# Tuning a nanobody against a bacterial DUF1801 protein

The target is a bacterial DUF1801 domain-containing protein: MISAMMARLTGEPATMWGPSIVGFGRYAYTYDSGRSGEMCRIGFSPRKAELVLYVLNGVEDQSATLDRLGKHKSGKGCLYIKKLADVDLTVVEELVADKIARMDAQYPR

The starting binder is a 124-residue nanobody: EVQLVESGGGVVQPGGSLRLSCAASGFDFADYIMYWYRQAAGIERELIASIDFLGNIEYVDSVKGRFTISRDNSENTMYLQMNSLRAEDTGLYYCAALPGPFLLGGRLKASKYWGQGTLVTVSS

The two are predicted to dock like this:
Amino acid sequence: MISAMMARLTGEPATMWGPSIVGFGRYAYTYDSGRSGEMCRIGFSPRKAELVLYVLNGVEDQSATLDRLGKHKSGKGCLYIKKLADVDLTVVEELVADKIARMDAQYPR
Amino acid sequence: EVQLVESGGGVVQPGGSLRLSCAASGFDFADYIMYWYRQAAGIERELIASIDFLGNIEYVDSVKGRFTISRDNSENTMYLQMNSLRAEDTGLYYCAALPGPFLLGGRLKASKYWGQGTLVTVSS
Repeated sequence: MISAMMARLTGEPATMWGPSIVGFGRYAYTYDSGRSGEMCRIGFSPRKAELVLYVLNGVEDQSATLDRLGKHKSGKGCLYIKKLADVDLTVVEELVADKIARMDAQYPR
Repeated sequence: EVQLVESGGGVVQPGGSLRLSCAASGFDFADYIMYWYRQAAGIERELIASIDFLGNIEYVDSVKGRFTISRDNSENTMYLQMNSLRAEDTGLYYCAALPGPFLLGGRLKASKYWGQGTLVTVSS
């Protein structure tokens, strides 16, 4: 289960962010323009037709890891999975752990 | 590539209503911050409403209570319902999109993408 995995790896409880994001942890972001806000450090969105995991960094080549994952679609920063049965959960855990590590490096707790 | 297409502009009398649409393609719409701007002749483009990826909405005071921004992530479309229109609402209405923080990795340097605008004229 994705929620239990993210809770375990972050050490944070699940919290709802907006209408659909189940998020873990919190950080304050600021754009170069000065727009700022708060967001969960990692999370997922259970949508009607698919699960969206916010585990990609959008700039680093993660294709070697994604090639091992199973059936998915990826966008910038987002991983789309129709069914958890289509994917290797050990690879999902690898992506989650990597995202947490990158967030901790950028936004120390 | 990223494309934003506004529609729904037209000519209406004061007190009337219009509904603007912004159809988006080429990006992960649900994870973007979406904006409506307007530009009257001889004036710089002004922000009038925004709706972010969490559903948080902001309006400028001059439209609060009269305009409603919304988004339909399943249709990749943002809307602006404009009620109680006034002559000063006349202008070219633009949608704009800014990538949310999930899309930008660790560095939050981004420029807005812009539509081409749809004209709203409020005159008697």

The site mixes aromatic and greasy target residues (W17, Y29, Y31, M39, Y54) with charged ones (D32, R35, K76). All three of the nanobody's binding loops, CDR1, CDR2 and CDR3, reach it. Every structure and binding change here is computed, and none has been confirmed by measurement.

Each candidate adds one mutation to the working design, the best so far. Numbering is sequential along each chain, and residues are the binder's unless marked as the target's.

## N56->R

N56 in CDR2 has no steady partner on the target. Is arginine a gain-of-affinity substitution?

No, predicted affinity is about unchanged, so N56 stays. Arginine hydrogen-bonds to target Y29 and the backbone of target E38, but pinning down a flexible side chain may cost what those bonds earn.

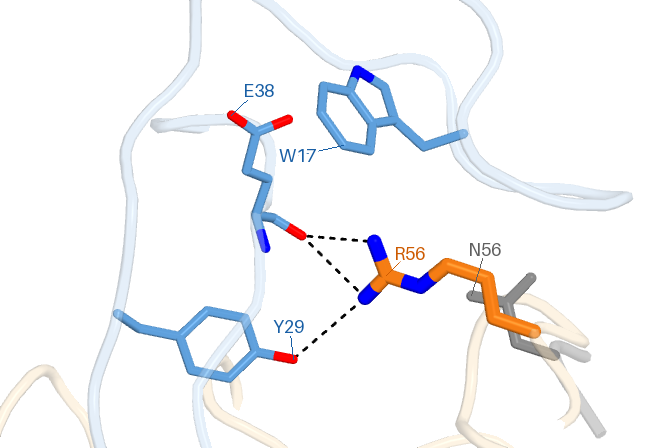
N56->R near target W17, Y29 and E38, with the old side chain gray, the new one orange and target residues blue. In every panel, a dashed line is a polar contact in that particular model; the text follows the consensus of the predictions, so the two can differ.

## F53->Y

F53 in CDR2 rests against target M39. Is tyrosine an upgrade?

No, a predicted downgrade. The complex cannot be placed reliably, so it is only a guess that the hydroxyl suits this greasy contact poorly.

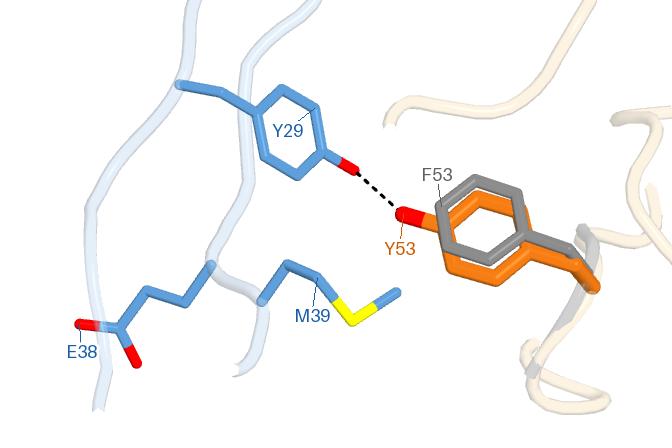
F53->Y with target Y29, E38 and M39.

## P101->G

P101 in CDR3 lies against target Y29 and M39. Is the glycine variant likely to gain or lose affinity?

Likely to lose it. Its modelled contacts are too uncertain to read, though replacing rigid proline with glycine plausibly loosens the loop.

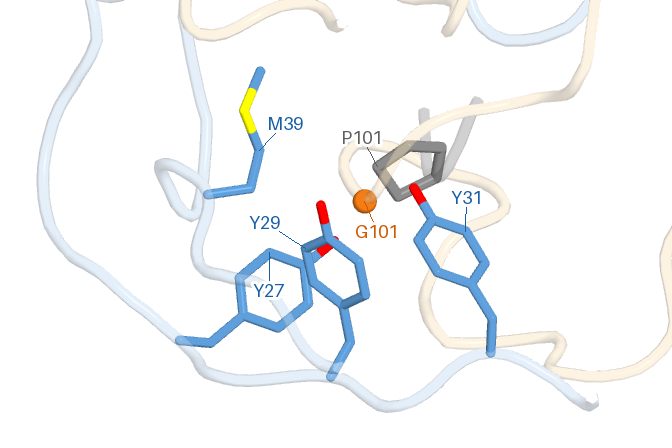
P101->G with target Y27, Y29, Y31 and M39.

## K109->R

K109 in CDR3 touches target D32. Does arginine raise affinity?

No, computed affinity holds, and K109 stays. Arginine adds a salt bridge to target D32, perhaps worth little in competition with water.

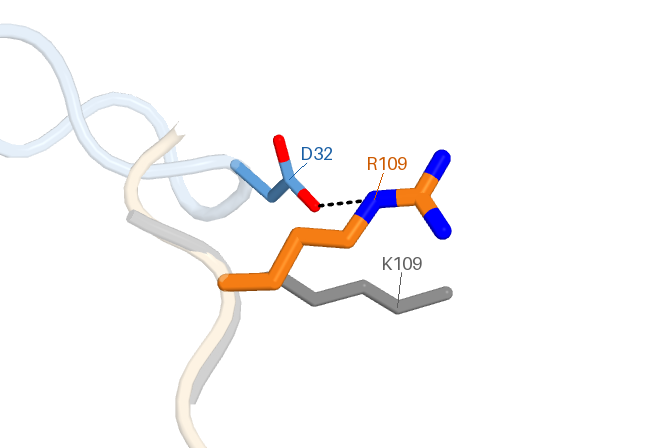
K109->R with target D32.

## G100->D

G100 in CDR3 only grazes target Y31. Is aspartate an upgrade?

No, it is modelled as a downgrade, without a dependable binding geometry. The loop may need glycine's compactness or unusual backbone angles here.

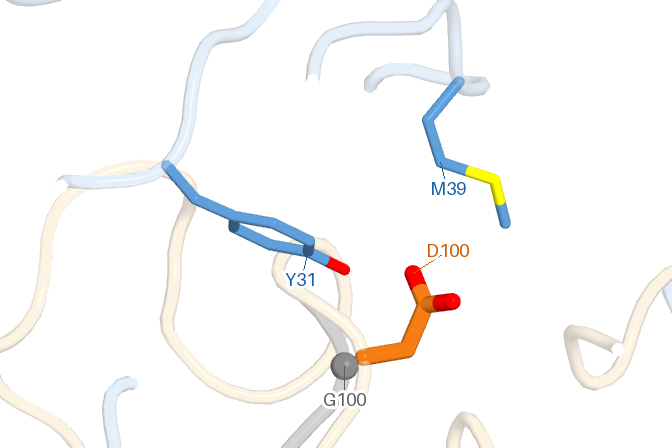
G100->D with target Y31 and M39.

## D31->L

D31 in CDR1 leans on target Y54 and hydrogen-bonds to it. Should we expect leucine to gain or lose affinity?

A gain is expected, and D31->L joins the working design. Leucine keeps the contact without the hydrogen bond, while D28 gains a salt bridge to target R47. A nonpolar side chain is probably cheaper than a charge to bury against an aromatic ring.

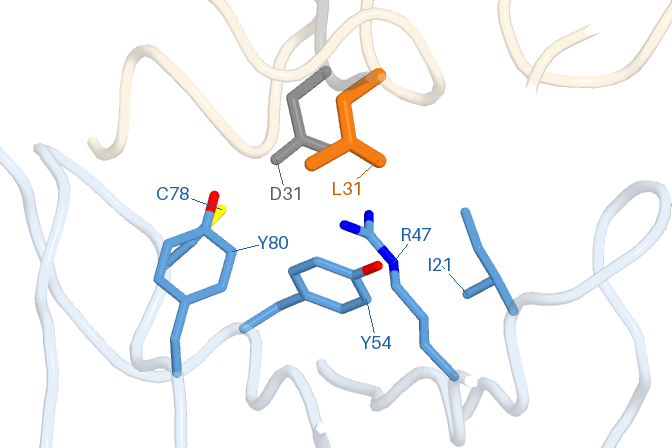
D31->L with target I21, R47, Y54, C78 and Y80.

## L54->F

L54 in CDR2 sits against target W17 and G18. Is phenylalanine a gain-of-affinity substitution?

No, it reduces predicted affinity. The ring also reaches target I21 and M39, but R107 loses a salt bridge to target D32. The added bulk may disturb the fit elsewhere.

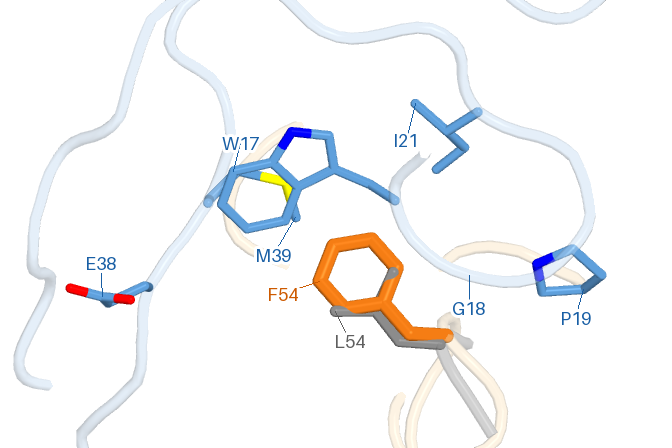
L54->F with target W17, G18, P19, I21, E38 and M39.

## L103->A

L103 in CDR3 just brushes target K76 and C78. Is alanine an upgrade?

Yes, a large predicted upgrade, carried forward alongside D31->L. Alanine itself only skims target K76 and G77, but F102 now reaches target I42, and the G105 backbone hydrogen-bonds to target K99. Trimming an underused side chain seems to let its neighbors settle in.

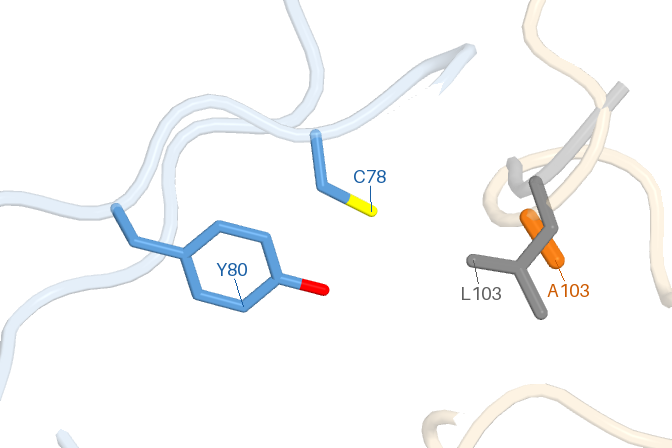
L103->A with target C78 and Y80.

## L104->P

L104 in CDR3 makes glancing contact with target Y31, G58, K76 and G77. Is proline likely to gain or lose affinity?

Likely to lose a great deal. Proline meets target N57 and G77, and some contacts form elsewhere, but F53, L54 and F102 part from target Y29, G18 and I42, respectively. Its constrained backbone probably reshapes the loop.

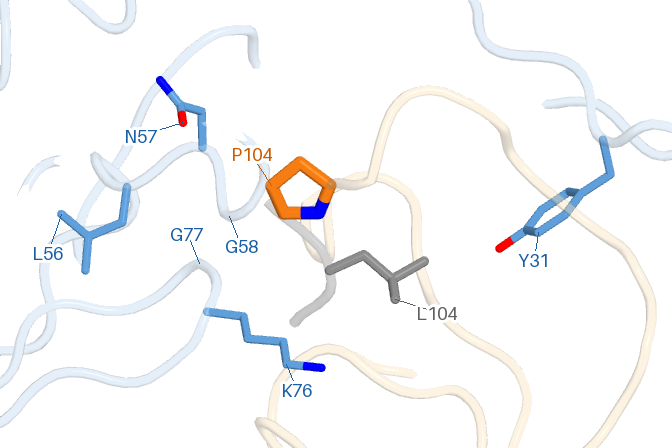
L104->P with target Y31, L56, N57, G58, K76 and G77.

## P101->M

In the working design, P101 rests on target Y29. Does methionine raise affinity?

No, predicted affinity falls sharply. Methionine touches target Y29 and Y31, yet both contacts gained with L103->A vanish, and F53 leaves target Y29. Together with the glycine result, this suggests that proline holds CDR3 in shape.

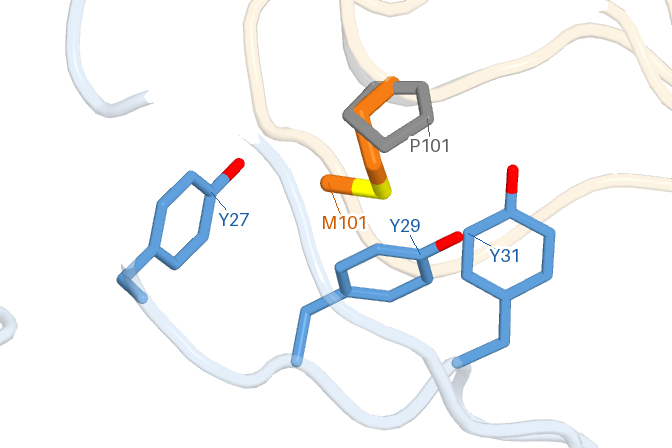
P101->M with target Y27, Y29 and Y31.

## A103->P

A103 lightly touches target K76 and G77. Is proline an upgrade?

No, a steep computed downgrade. Proline contacts target Y54 and G77, and its backbone bonds to target K99, but I33, Y35 and F53 each lose an interaction. A snugger local fit apparently comes at the other loops' expense.

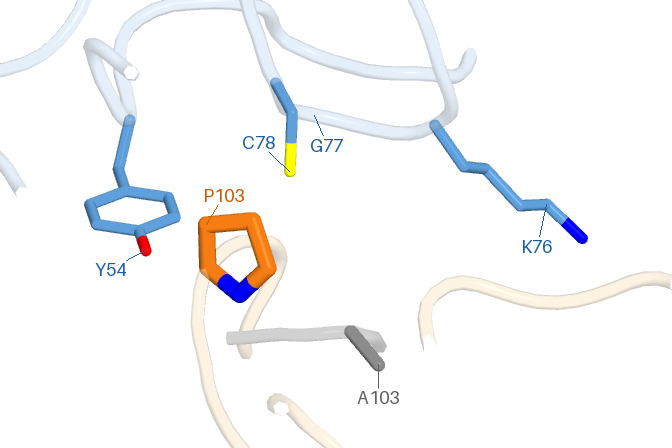
A103->P with target Y54, K76, G77 and C78, the old binder laid onto the new pose.

## G105->I

G105 in CDR3 hydrogen-bonds through its backbone to target K99. Is isoleucine likely to gain or lose affinity?

Likely to lose heavily. Isoleucine lies against target G58 and K76, but the backbone bond disappears, and L54 and F102 lose target M39 and I42, respectively. A branched side chain may block the loop shape that glycine allows.

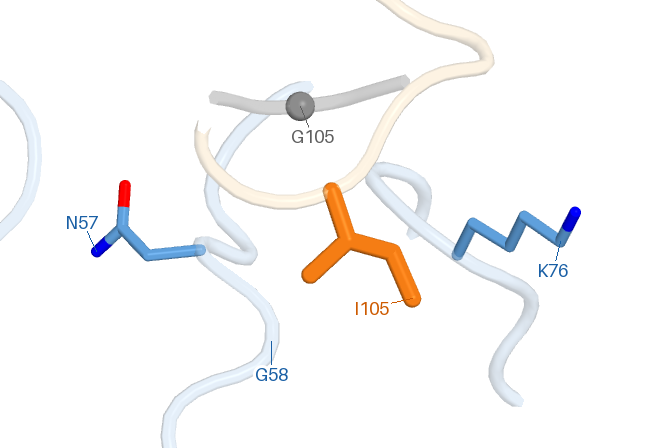
G105->I with target N57, G58 and K76, the old binder laid onto the new pose.

## I33->Y

I33 in CDR1 nestles against target Y31 and R35. Is tyrosine a gain-of-affinity substitution?

No, modelled affinity is about the same, so I33 stays. Tyrosine keeps both contacts and hydrogen-bonds to target Y29. However, F53 loses that same partner, and K112 approaches the like-charged target R35, so the effects may cancel.

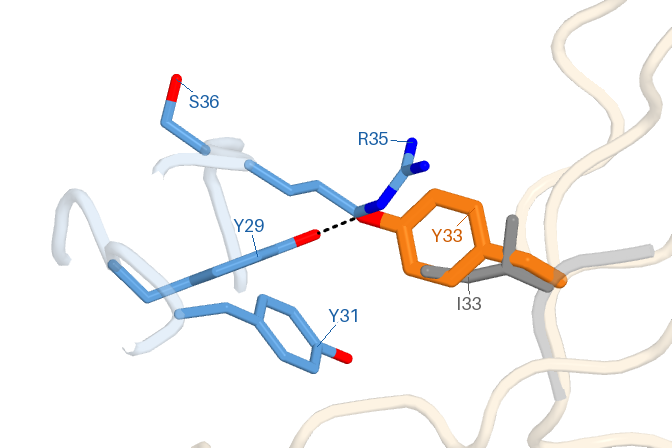
I33->Y with target Y29, Y31, R35 and S36.

## D52->W

D52 in CDR2 scarcely reaches target R35. Is tryptophan an upgrade?

No, a predicted downgrade. Target R35 gains contact with the new ring and a salt bridge with binder E58, but loses binder I33 and Y35. F53 also leaves target Y29. The large ring seems to displace better interactions than it supplies.

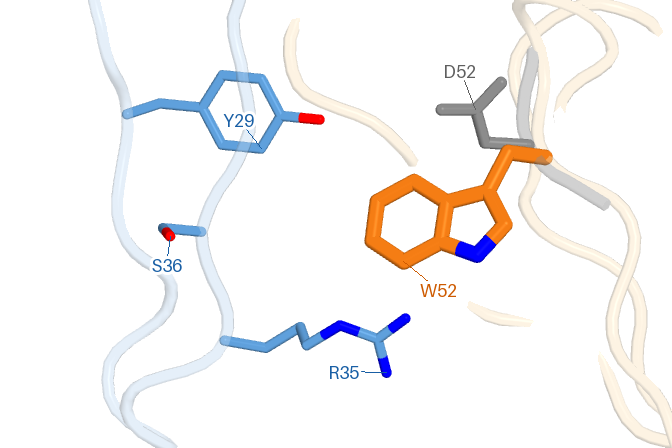
D52->W with target Y29, R35 and S36.

## G105->T

G105 offers target K99 a backbone hydrogen bond. Should we expect threonine to gain or lose affinity?

A loss is expected. Threonine touches target N57, G58 and K76 but gives up that bond. Like isoleucine, it branches close to the backbone, which probably restricts the loop.

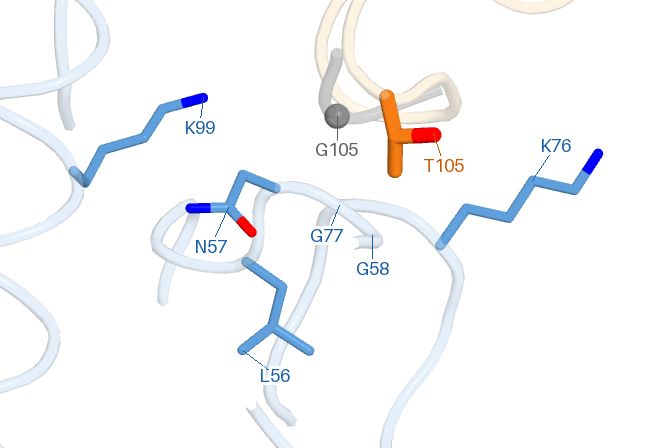
G105->T with target L56, N57, G58, K76, G77 and K99.

## F102->P

F102 in CDR3 sits among target I21, M39, C40, I42 and Y54. Does proline raise affinity?

No, it greatly reduces predicted affinity. Proline makes no lasting target contact, presumably because it cannot fill the hydrophobic pocket and also bends the loop.

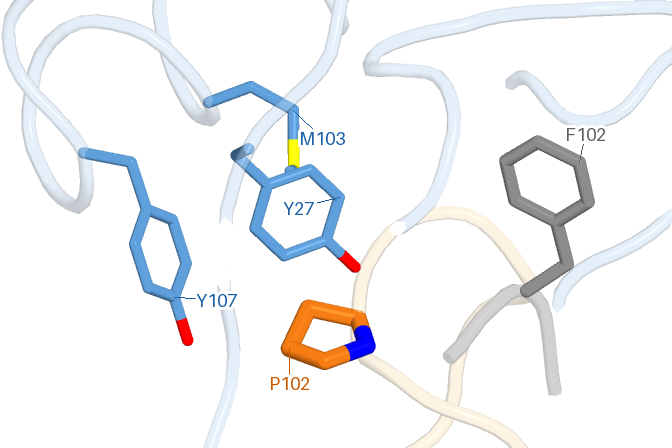
F102->P with target Y27, M103 and Y107, the old binder laid onto the new pose.

## F102->Y

The F102 ring reaches target I42 within that same pocket. Is tyrosine an upgrade?

No, a computed downgrade. Tyrosine keeps the other pocket contacts and hydrogen-bonds to the backbone of target C40, but loses target I42. The new bond may not repay the cost of burying a hydroxyl.

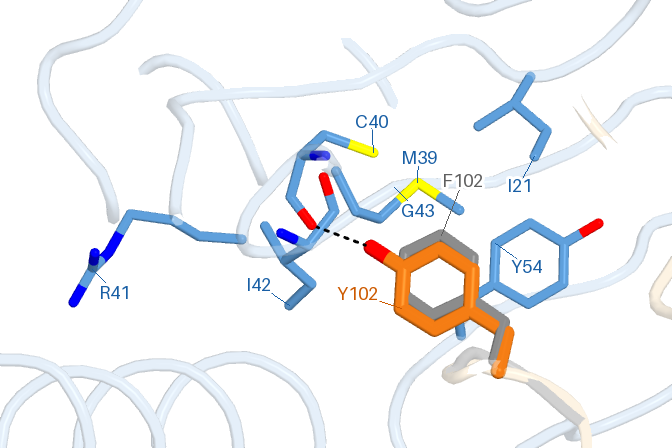
F102->Y with target I21, M39, C40, R41, I42, G43 and Y54.

## L104->R

L104 sits loosely beside target Y31, G58, K76 and G77. Is arginine likely to gain or lose affinity?

Likely to lose it by a wide margin. Its positive charge lands near target K76, while I33 and Y35 lose target R35, and L54 loses target M39. Repulsion plausibly shifts the binder, so this position, as with proline, affects distant contacts.

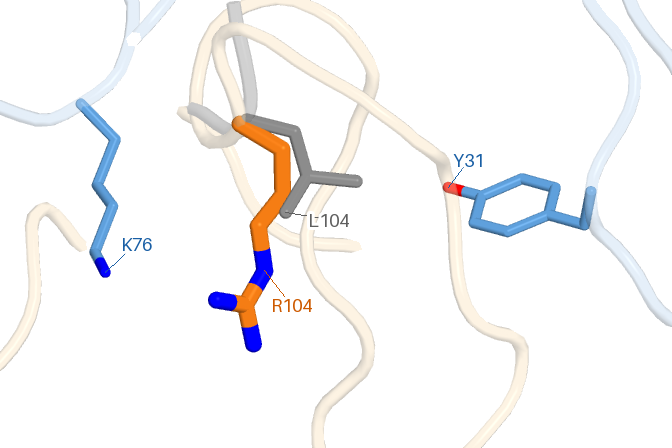
L104->R with target Y31 and K76.

## What this target wants

The best design carries D31->L/L103->A and is predicted to bind far better than the start, with a confidently modelled interface: EVQLVESGGGVVQPGGSLRLSCAASGFDFALYIMYWYRQAAGIERELIASIDFLGNIEYVDSVKGRFTISRDNSENTMYLQMNSLRAEDTGLYYCAALPGPFALGGRLKASKYWGQGTLVTVSS

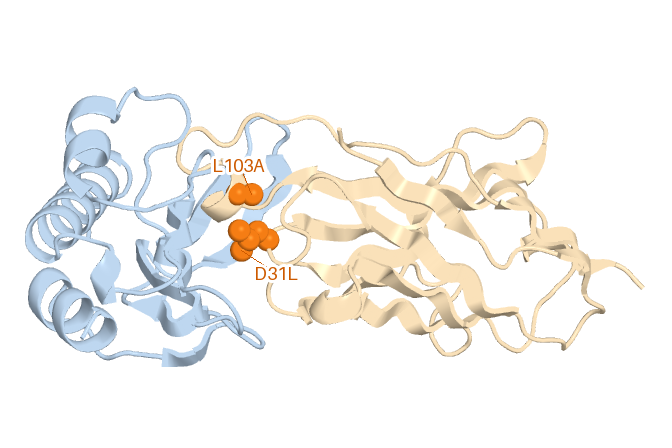
The final complex, with the target pale blue, the binder pale orange and the D31->L/L103->A side chains as orange spheres.

The predictions favor a largely hydrophobic interface anchored by F102, whose plain aromatic ring fills the pocket of target I21, M39, C40, I42 and Y54. F53 and L54 flank target M39, while I33, L98 and L108 surround target Y31. Against target Y54, nonpolar L31 is preferred to aspartate. Polar links complete the fit: D28 to target R47 and Y80, Y35 to target R35, and the backbones of P99, G105 and L108 to target Y31, K99 and D32, respectively.

They also favor a particular CDR3 shape, with glycine at 100 and 105, proline at 101, a small alanine at 103 and an uncharged leucine at 104. They argue against proline at 102 through 104, branching at 105, hydroxyls on the rings at 53 and 102, extra bulk at 52 and 54, and positive charge beside target K76. In these models, a new contact is worth little unless the rest of the interface stays seated.